The target was a phosphotyrosine protein phosphatase I domain-containing protein from Gordonia.

Target sequence: MSEPLRILFVCTGNICRSPMAERICAGIAAATGVSVEVASAGVGALNGQQMHPYAVDVLREHRYDPDGFESRYLRPSMVSDADLVLCLAREHRAKVQQAVPVRWKRAFTLVEFAELSSVGSLDDILGARGRVDTNAEWLDIADPIGHPREDFERVYAEVEPQVQRLVEWVAVATTD

Starting nanobody, numbered sequentially along the chain: EVQLVESGGGLVQAGGSLRLSCVASGITLDDNLNAWYRQPPGNERDWVATIDGDLTWSADSVKGRFTVSRDNAKNTLYLQMNSLEPEDTATYYCWDLEAGIWGQGTLVTVSS

Folding the sequences together gives this model.
């Protein structure tokens, strides 16, 4: 009955980190019957690139669907249309907040949001936001571009548990 | 100052070959992600090919015909274009992810 929650994942190039988060999120949500709309974009992306081949390989190996992906440059309207913007690093969060300042509260790092997700509703999370040092380096999922395939596995290993926590939160937040 | 300068474009008959160059200054291309895009007349820029380290991948429309490569000693990105078709007519641009910049473009015209 209610509209699905709309989540936008953001990184720099939109060919590695945020596409993984998007496809992992879509996959977990489908497997668990959770209604969510997911998309991704990049603060320095170009439109129309295929996902990085190592990201494709990693997603397939973990039985997620990498097919049909095209990179997108982040537009302010994408931020405005999202209920949550989940950034793979602090620098992306800062860029999103600078691009659409009136929506600054909707932008978190993925790691930050996942840490706060057990608190309760989105309003509860906003009130508890100060419990996390929002400038902490551990909030960043480092860019694997220019690095061996093993770094793409690291990104997967860092992203997947956080997205699992996110989808669990969505299930609770949207069942009312 | 950071610049990318494309060259090597021109008029070529269908079935022919061209090699485009993109010389970087003010940045190092080594261990960075670079891409080629093209803008057909009156259209948006379309992705052509990307290189990250030794790994390359390309759009389906050019796969098998175009090859992206990089010479780190010359700080130069290349696009080898074979079996050219009139649909390949466009201004070709190189791009660097870290600097987030484009070159000024080089025009390729493929006649039938």
């Amino acid at each position: 009955m209610s509209e699905p929650l709309r989540i936008l994942f953001v990184c720099t190039g939109n060919i590695c980190r945020s596409p993984m988060a998007e496809r992992i999120c879509a996959g977990i949500a489908a497997a668990t019957g959770v209604s969510v709309e997911v998309a991704s974009a990049g603060v320095g992306a170009l439109n129309g690139q295929q996902m990085h081949p190592y990201a494709v390989d990693v997603l397939r190996e973990h039985r997620y669907d990498p097919d049909g992906f095209e990179s997108r440059y982040l537009r302010p309207s994408m931020v405005s249309d999202a209920d949550l913007v989940l950034c793979l690093a602090r620098e992306h969060r800062a860029k999103v907040q600078q691009a659409v300042p009136v929506r600054w509260k909707r932008a978190f790092t993925l790691v930050e949001f996942a840490e706060l997700s057990s608190v309760g509703s989105l309003d509860d999370i906003l009130g508890a936001r100060g419990r996390v040092d929002t400038n902490a380096e551990w909030l960043d999922i480092a860019d694997p571009i220019g690095h061996p395939r093993e770094d793409f596995e690291r990104v997967y290993a860092e992203v997947e548990p956080q997205v699992q926590r996110l989808v669990e939160w969505v299930a609770v937040a949207t069942t009312d | 100052e950071v610049q990318l300068v494309e060259s090597g474009g021109g008029l070529v008959q269908a079935g022919g070959s061209l090699r485009l160059s993109c010389v970087a200054s003010g940045i190092t291309l080594d261990d960075n992600l670079n891409a080629w895009y093209r803008q057909p007349p009156g259209n948006e820029r379309d992705w052509v090919a990307t290189i990250d380290g030794d790994l390359t991948w390309s759009a389906d429309s050019v796969k098998g015909r175009f090859t992206v490569s990089r010479d780190n000693a010359k700080n130069t990105l290349y696009l080898q274009m074979n079996s050219l078709e009139p649909e390949d007519t466009a201004t070709y641009y190189c791009w660097d992810l870290e600097a987030g910049i484009w070159g000024q473009g080089t025009l390729v015209t493929v006649s039938s």

All structures and effects here were computed, by comparing predicted interfaces, and none was measured.

The first design paired D31I in the binder's CDR1 with T50V in CDR2. D31 had grazed target G146, and T50 had hydrogen-bonded to target Q49. Engineered into the starting nanobody, our initial reference, these swaps greatly loosened predicted binding. I31 still grazed G146, but V50 only brushed Q49, and binder Y37 and W57 lost hydrogen bonds to the target backbone. Valine has threonine's shape without its hydroxyl, a plausible cause, though either swap could have contributed.

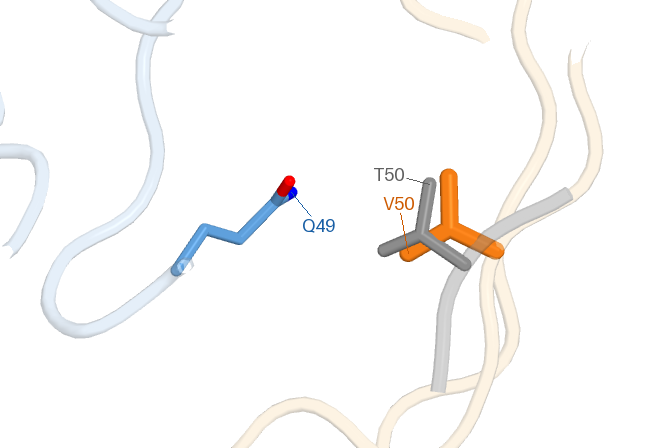
T50V beside target Q49, with the old side chain gray, the new one orange and the target blue. Each close-up shows one of several predicted models, with close polar atoms joined by dashes; the text follows the consensus of the predictions, so the two can differ.

Consider D31S with D52K. Binder D31 lay at the edge of the contact, while D52 in CDR2 had packed against target H52 and hydrogen-bonded to both H52 and the G146 backbone. Relative to the reference, predicted affinity fell sharply. The binder could no longer be placed reliably. A long, positive lysine probably could not stand in for a short hydrogen-bond acceptor, although its effect was not separated from that of D31S.

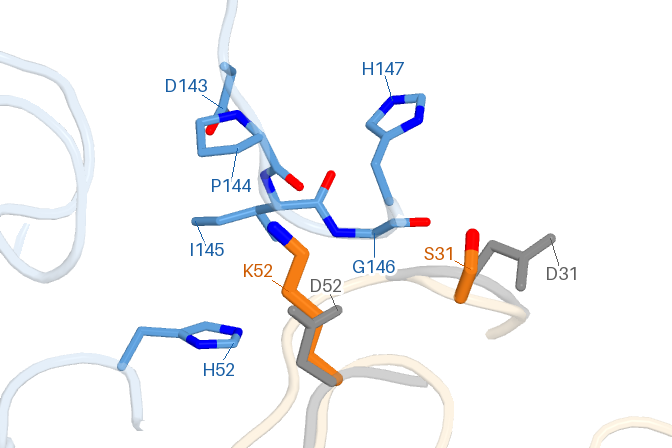
D52K and D31S laid onto the earlier pose, near target H52 and the D143 to H147 stretch.

W57T replaced a CDR2 tryptophan that had rested on target H52 and P53 and hydrogen-bonded to the Q50 backbone. This form of the binder was predicted to grip far less tightly. No dependable binding position emerged, likely because threonine offered neither the broad ring surface nor the reach.

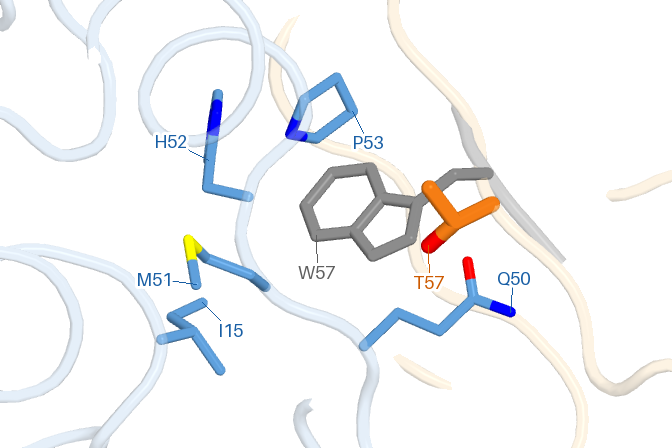
W57T with target I15, Q50, M51, H52 and P53.

D52Y and L55Y put two tyrosines into CDR2, where D52 had bridged target H52 and G146, and L55 had leaned on the helical residues P53 and Y54. With these swaps, the binder was expected to bind much less tightly. Its placement became uncertain, perhaps because the bulky rings crowded this patch.

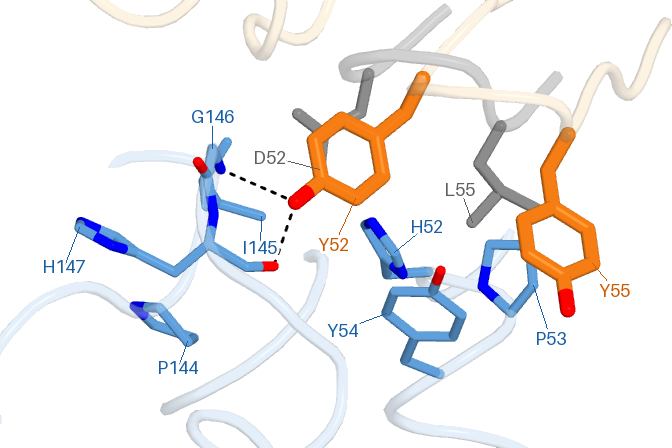
D52Y and L55Y near target H52, P53, Y54 and the P144 to H147 stretch.

T50V and D52T altered the binder's hydrogen-bond partners for target Q49, H52 and G146. Introduced into the reference, they loosened modelled binding severely. The prediction did not settle on a trustworthy arrangement, so disturbing both polar anchors may have left too little to orient CDR2.

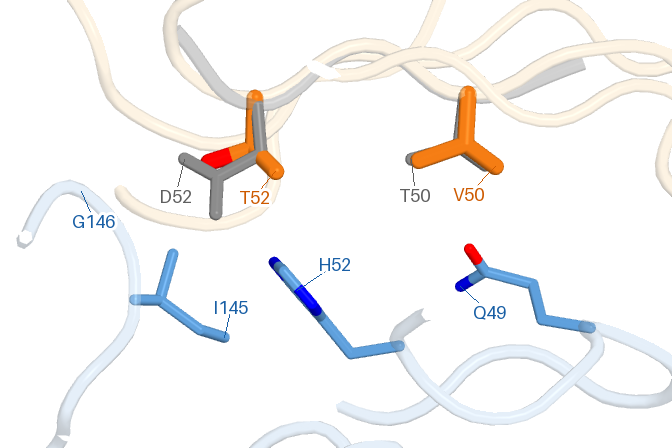
D52T and T50V laid onto the earlier pose, with target Q49, H52, I145 and G146.

Take D31G with G100Q. Binder D31 had just reached target G146, and G100 in CDR3 had made no lasting contact. Predicted affinity rose, and this design became the reference. G31 remained marginal, whereas Q100 packed against target G44 and hydrogen-bonded to its backbone. A polar side chain reaching an exposed loop backbone was the likelier explanation, though neither swap was tested alone.

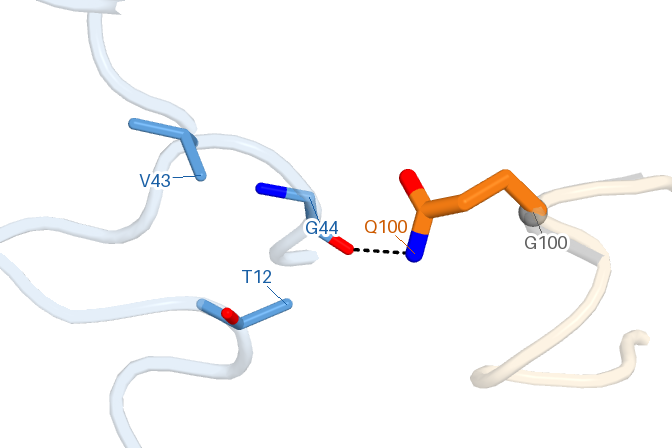
G100Q with target T12, V43 and G44.

The next design combined T50V, at the binder's link to target Q49, with L55Y, at its contact with P53 and Y54. This form had a far weaker predicted grip than the reference. V50 hardly met Q49, and Y55 kept only P53. Binder Y37 and W47 found new hydrogen bonds, but Y37 and W57 lost their original ones to the target backbone. The same losses had accompanied D31I with T50V, suggesting that the threonine helped keep its neighbors aligned.

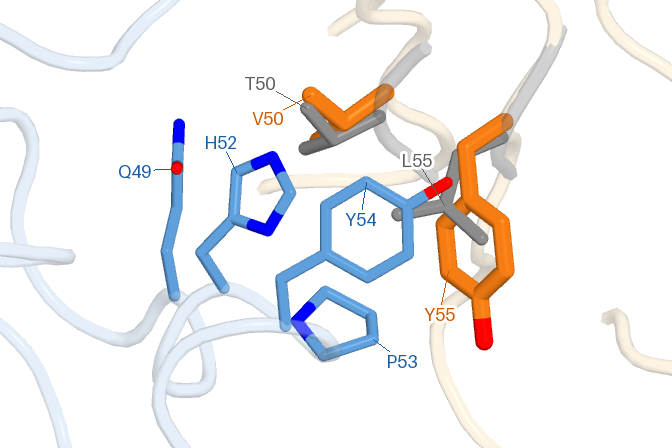
L55Y and T50V with target Q49, H52, P53 and Y54.

D52G removed the binder side chain that had engaged target H52 and G146. With this swap alone, the binder was expected to bind much more weakly. It had no well-defined placement. Since glycine added no bulk, the aspartate's own interactions seemed to matter.

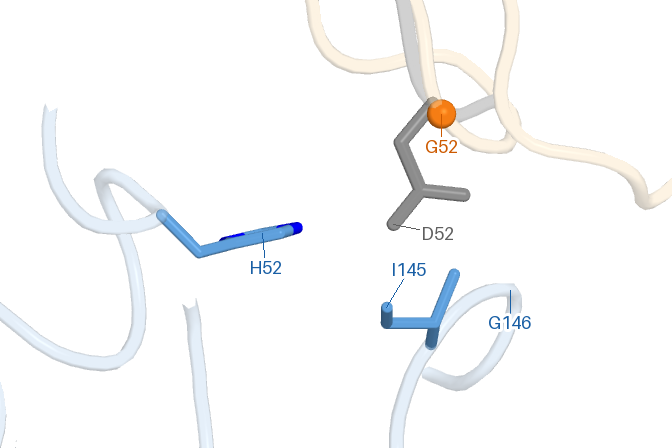
D52G with target H52, I145 and G146.

L55V shortened the binder side chain lying against target P53 and Y54. Built into the reference, it tightened predicted binding and was carried forward. V55 kept both contacts and added H52. The compact, branched side chain probably let CDR2 sit more snugly against the helix.

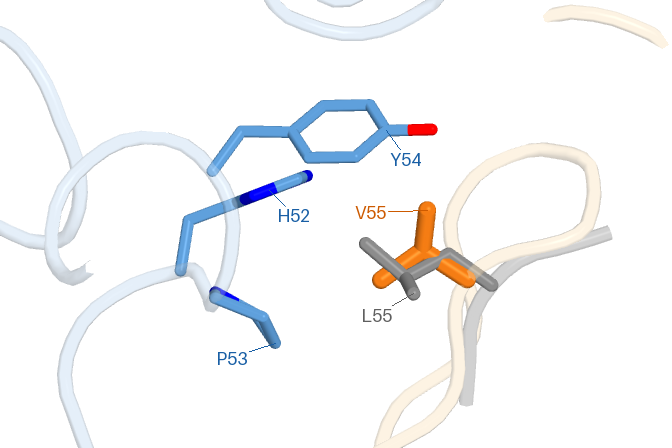
L55V with target H52, P53 and Y54.

Consider D52N with S58F, both in CDR2. D52 had held target H52 and G146, while S58 had skimmed Q50. Against the reference, computed affinity dropped steeply. N52 kept both hydrogen bonds but no longer packed on H52, F58 stayed peripheral, and binder Y37 lost its packing on target Q49. The aspartate's charge may have mattered beyond its hydrogen bonds, but the phenylalanine could also have been responsible.

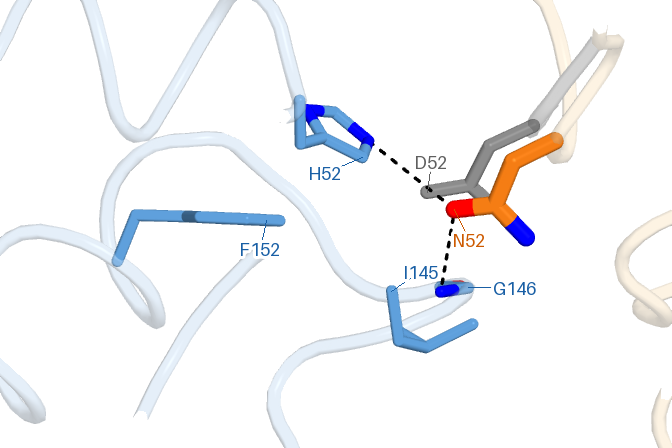
D52N with target H52, I145, G146 and F152.

L33R and V55I changed a CDR1 leucine resting on target I145 and the CDR2 valine against H52, P53 and Y54. The resulting binder was predicted to hold on far less tightly. R33 reached target I15 as well as I145, I55 kept the valine's partners, and binder Y37 stopped packing on target Q49. These contacts did little to explain so large a drop, though a charge between two isoleucines may have been costly.

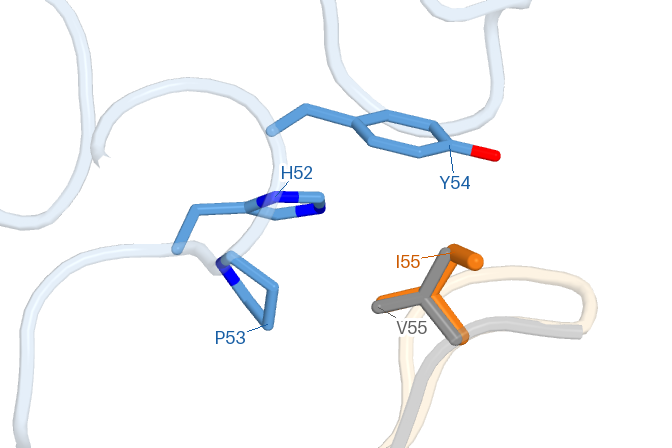
V55I with target H52, P53 and Y54.

T56P changed a CDR2 residue that had only glanced off target P53. With it, the binder was expected to bind about as tightly, and the reference stayed. P56 was equally peripheral, and binder D52 gained packing on target I145 without evident benefit. The loop apparently tolerated proline's rigidity.

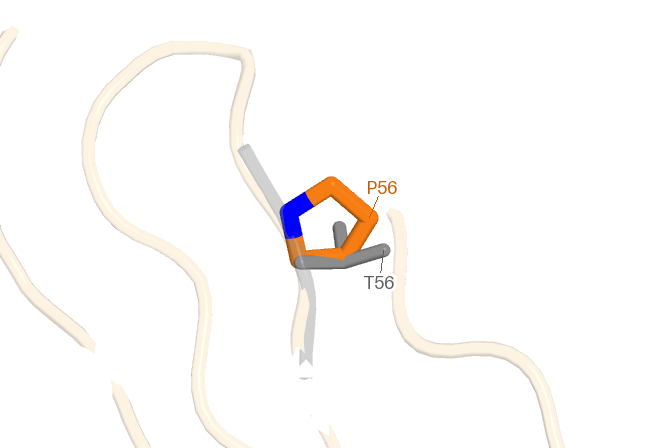
T56P, with no target residue close enough to be drawn.

T56A trimmed the same threonine at the fringe of target P53. Placed in the reference, it roughly preserved predicted binding and was not kept. A56 had no persistent contact, suggesting that this side chain contributed little.

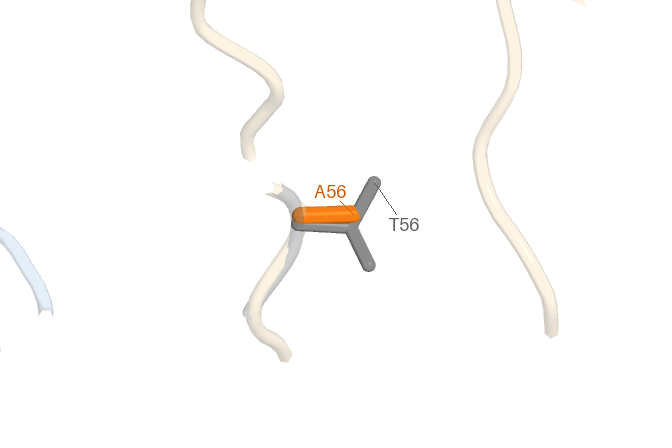
T56A, with no target residue near enough to show.

Now take N32R in CDR1 with L97Y in CDR3. N32 had made no stable contact, and in the reference L97 only brushed target T12, G13, G44 and I145. Predicted affinity increased, and both swaps entered the reference. R32 stayed off the target, while Y97 packed against T12, G13, D143 and I145 and hydrogen-bonded to D143. The ring seemed to fill a space between target loops while offering a hydroxyl to the aspartate, although an indirect effect of R32 remained possible.

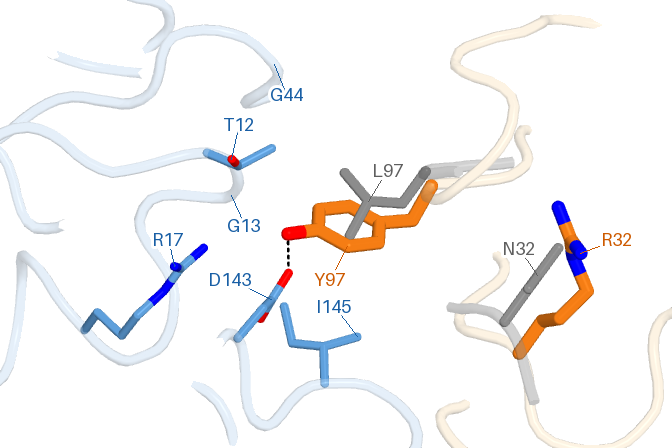
L97Y and N32R with target T12, G13, R17, G44, D143 and I145.

W57F came with the reversal Y97L. Binder W57 had by then been packing on target I15, Q50, H52 and P53 and bonding to the Q50 backbone, and Y97 had spanned T12, G13, D143 and I145. This form gripped less tightly in the prediction. F57 lost I15 and, lacking a ring NH, the hydrogen bond, while L97 returned to glancing contacts. Either loss could have accounted for the decline.

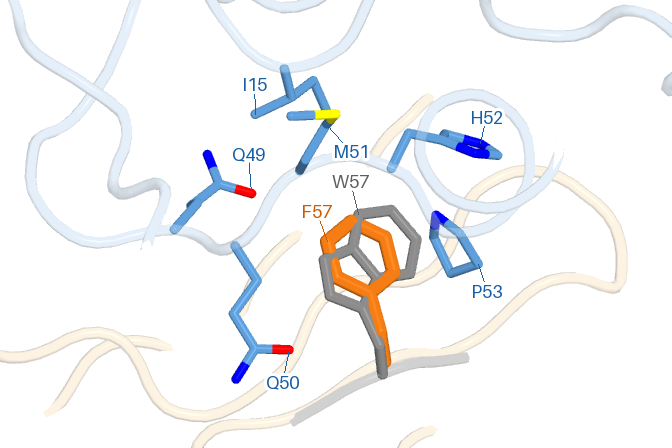
W57F with target I15 and the Q49 to P53 stretch.

W95P and Y97E both altered CDR3, where W95 had packed on target L46 and Y97 had bonded to D143. With this pair, the binder was expected to bind less tightly. P95 still touched L46, and E97 turned to L46 and hydrogen-bonded to Q49, abandoning the tyrosine's site. Binder L33 gained target I15, but Y37 and Q100 lost packing on Q49 and G44. Glutamate was probably a poor neighbor for the acidic D143, and proline may also have strained the backbone.

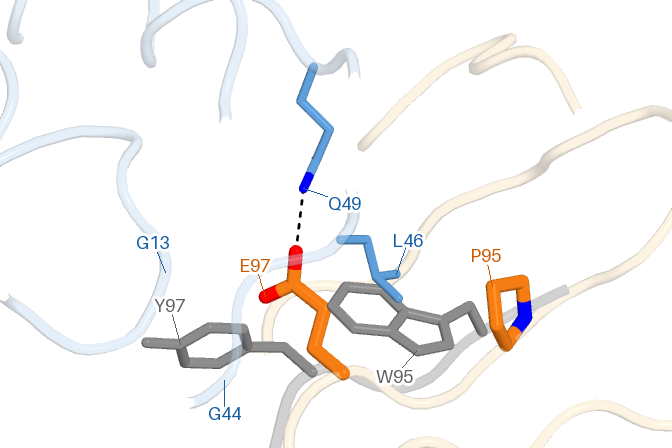
Y97E and W95P, the old binder laid onto the new pose, with target G13, G44, L46 and Q49.

D52G and Y97G stripped away the binder side chains that had bonded to target H52, G146 and D143. Engineered into the reference, they loosened predicted binding. G52 barely reached I145 and G146, and G97 made no consistent contact. Binder L33 picked up target I15, while Y37 lost packing on Q49. Losing two anchors plausibly explained the decline, but the contacts did not reveal why it was milder than with D52G alone in an earlier reference.

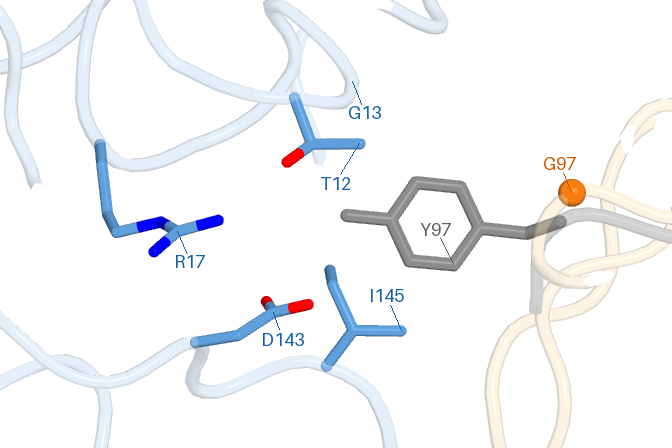
Y97G with target T12, G13, R17, D143 and I145.

The best design overall carried D31G, N32R, L55V, L97Y and G100Q. It was predicted to bind far more tightly than the starting nanobody, with a confidently modelled interface.

Final sequence: EVQLVESGGGLVQAGGSLRLSCVASGITLDGRLNAWYRQPPGNERDWVATIDGDVTWSADSVKGRFTVSRDNAKNTLYLQMNSLEPEDTATYYCWDYEAQIWGQGTLVTVSS

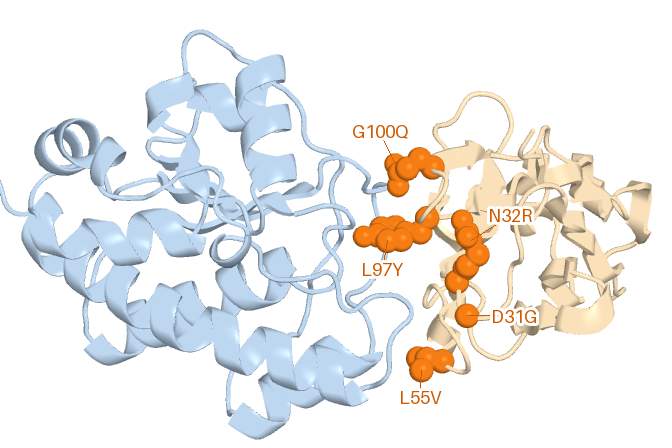
The final complex, target pale blue and binder pale orange, with side chains that differ from the start as orange spheres.

The predictions favored a binder that met this largely loop-built surface with well-placed hydrogen bonds and fitted packing. In CDR2, that meant aspartate at 52 for target H52 and G146, tryptophan at 57 for the Q50 backbone and nearby side chains, and a compact valine at 55 against H52, P53 and Y54. Threonine at 50 appeared to suit target Q49, though it was never changed alone. In CDR3, they favored tyrosine at 97 reaching D143 and glutamine at 100 reaching G44, each introduced alongside another swap.

Around these, binder Y37, W95 and W102 covered target L46, W47 lay along G48 to Q50, L33 met I145, and D60 bonded to Q50. Position 56 tolerated both replacements. The predictions argued against replacing D52 or shrinking W57 and, less directly, against valine at 50, larger residues at 55, arginine at 33 and giving up the tyrosine at 97.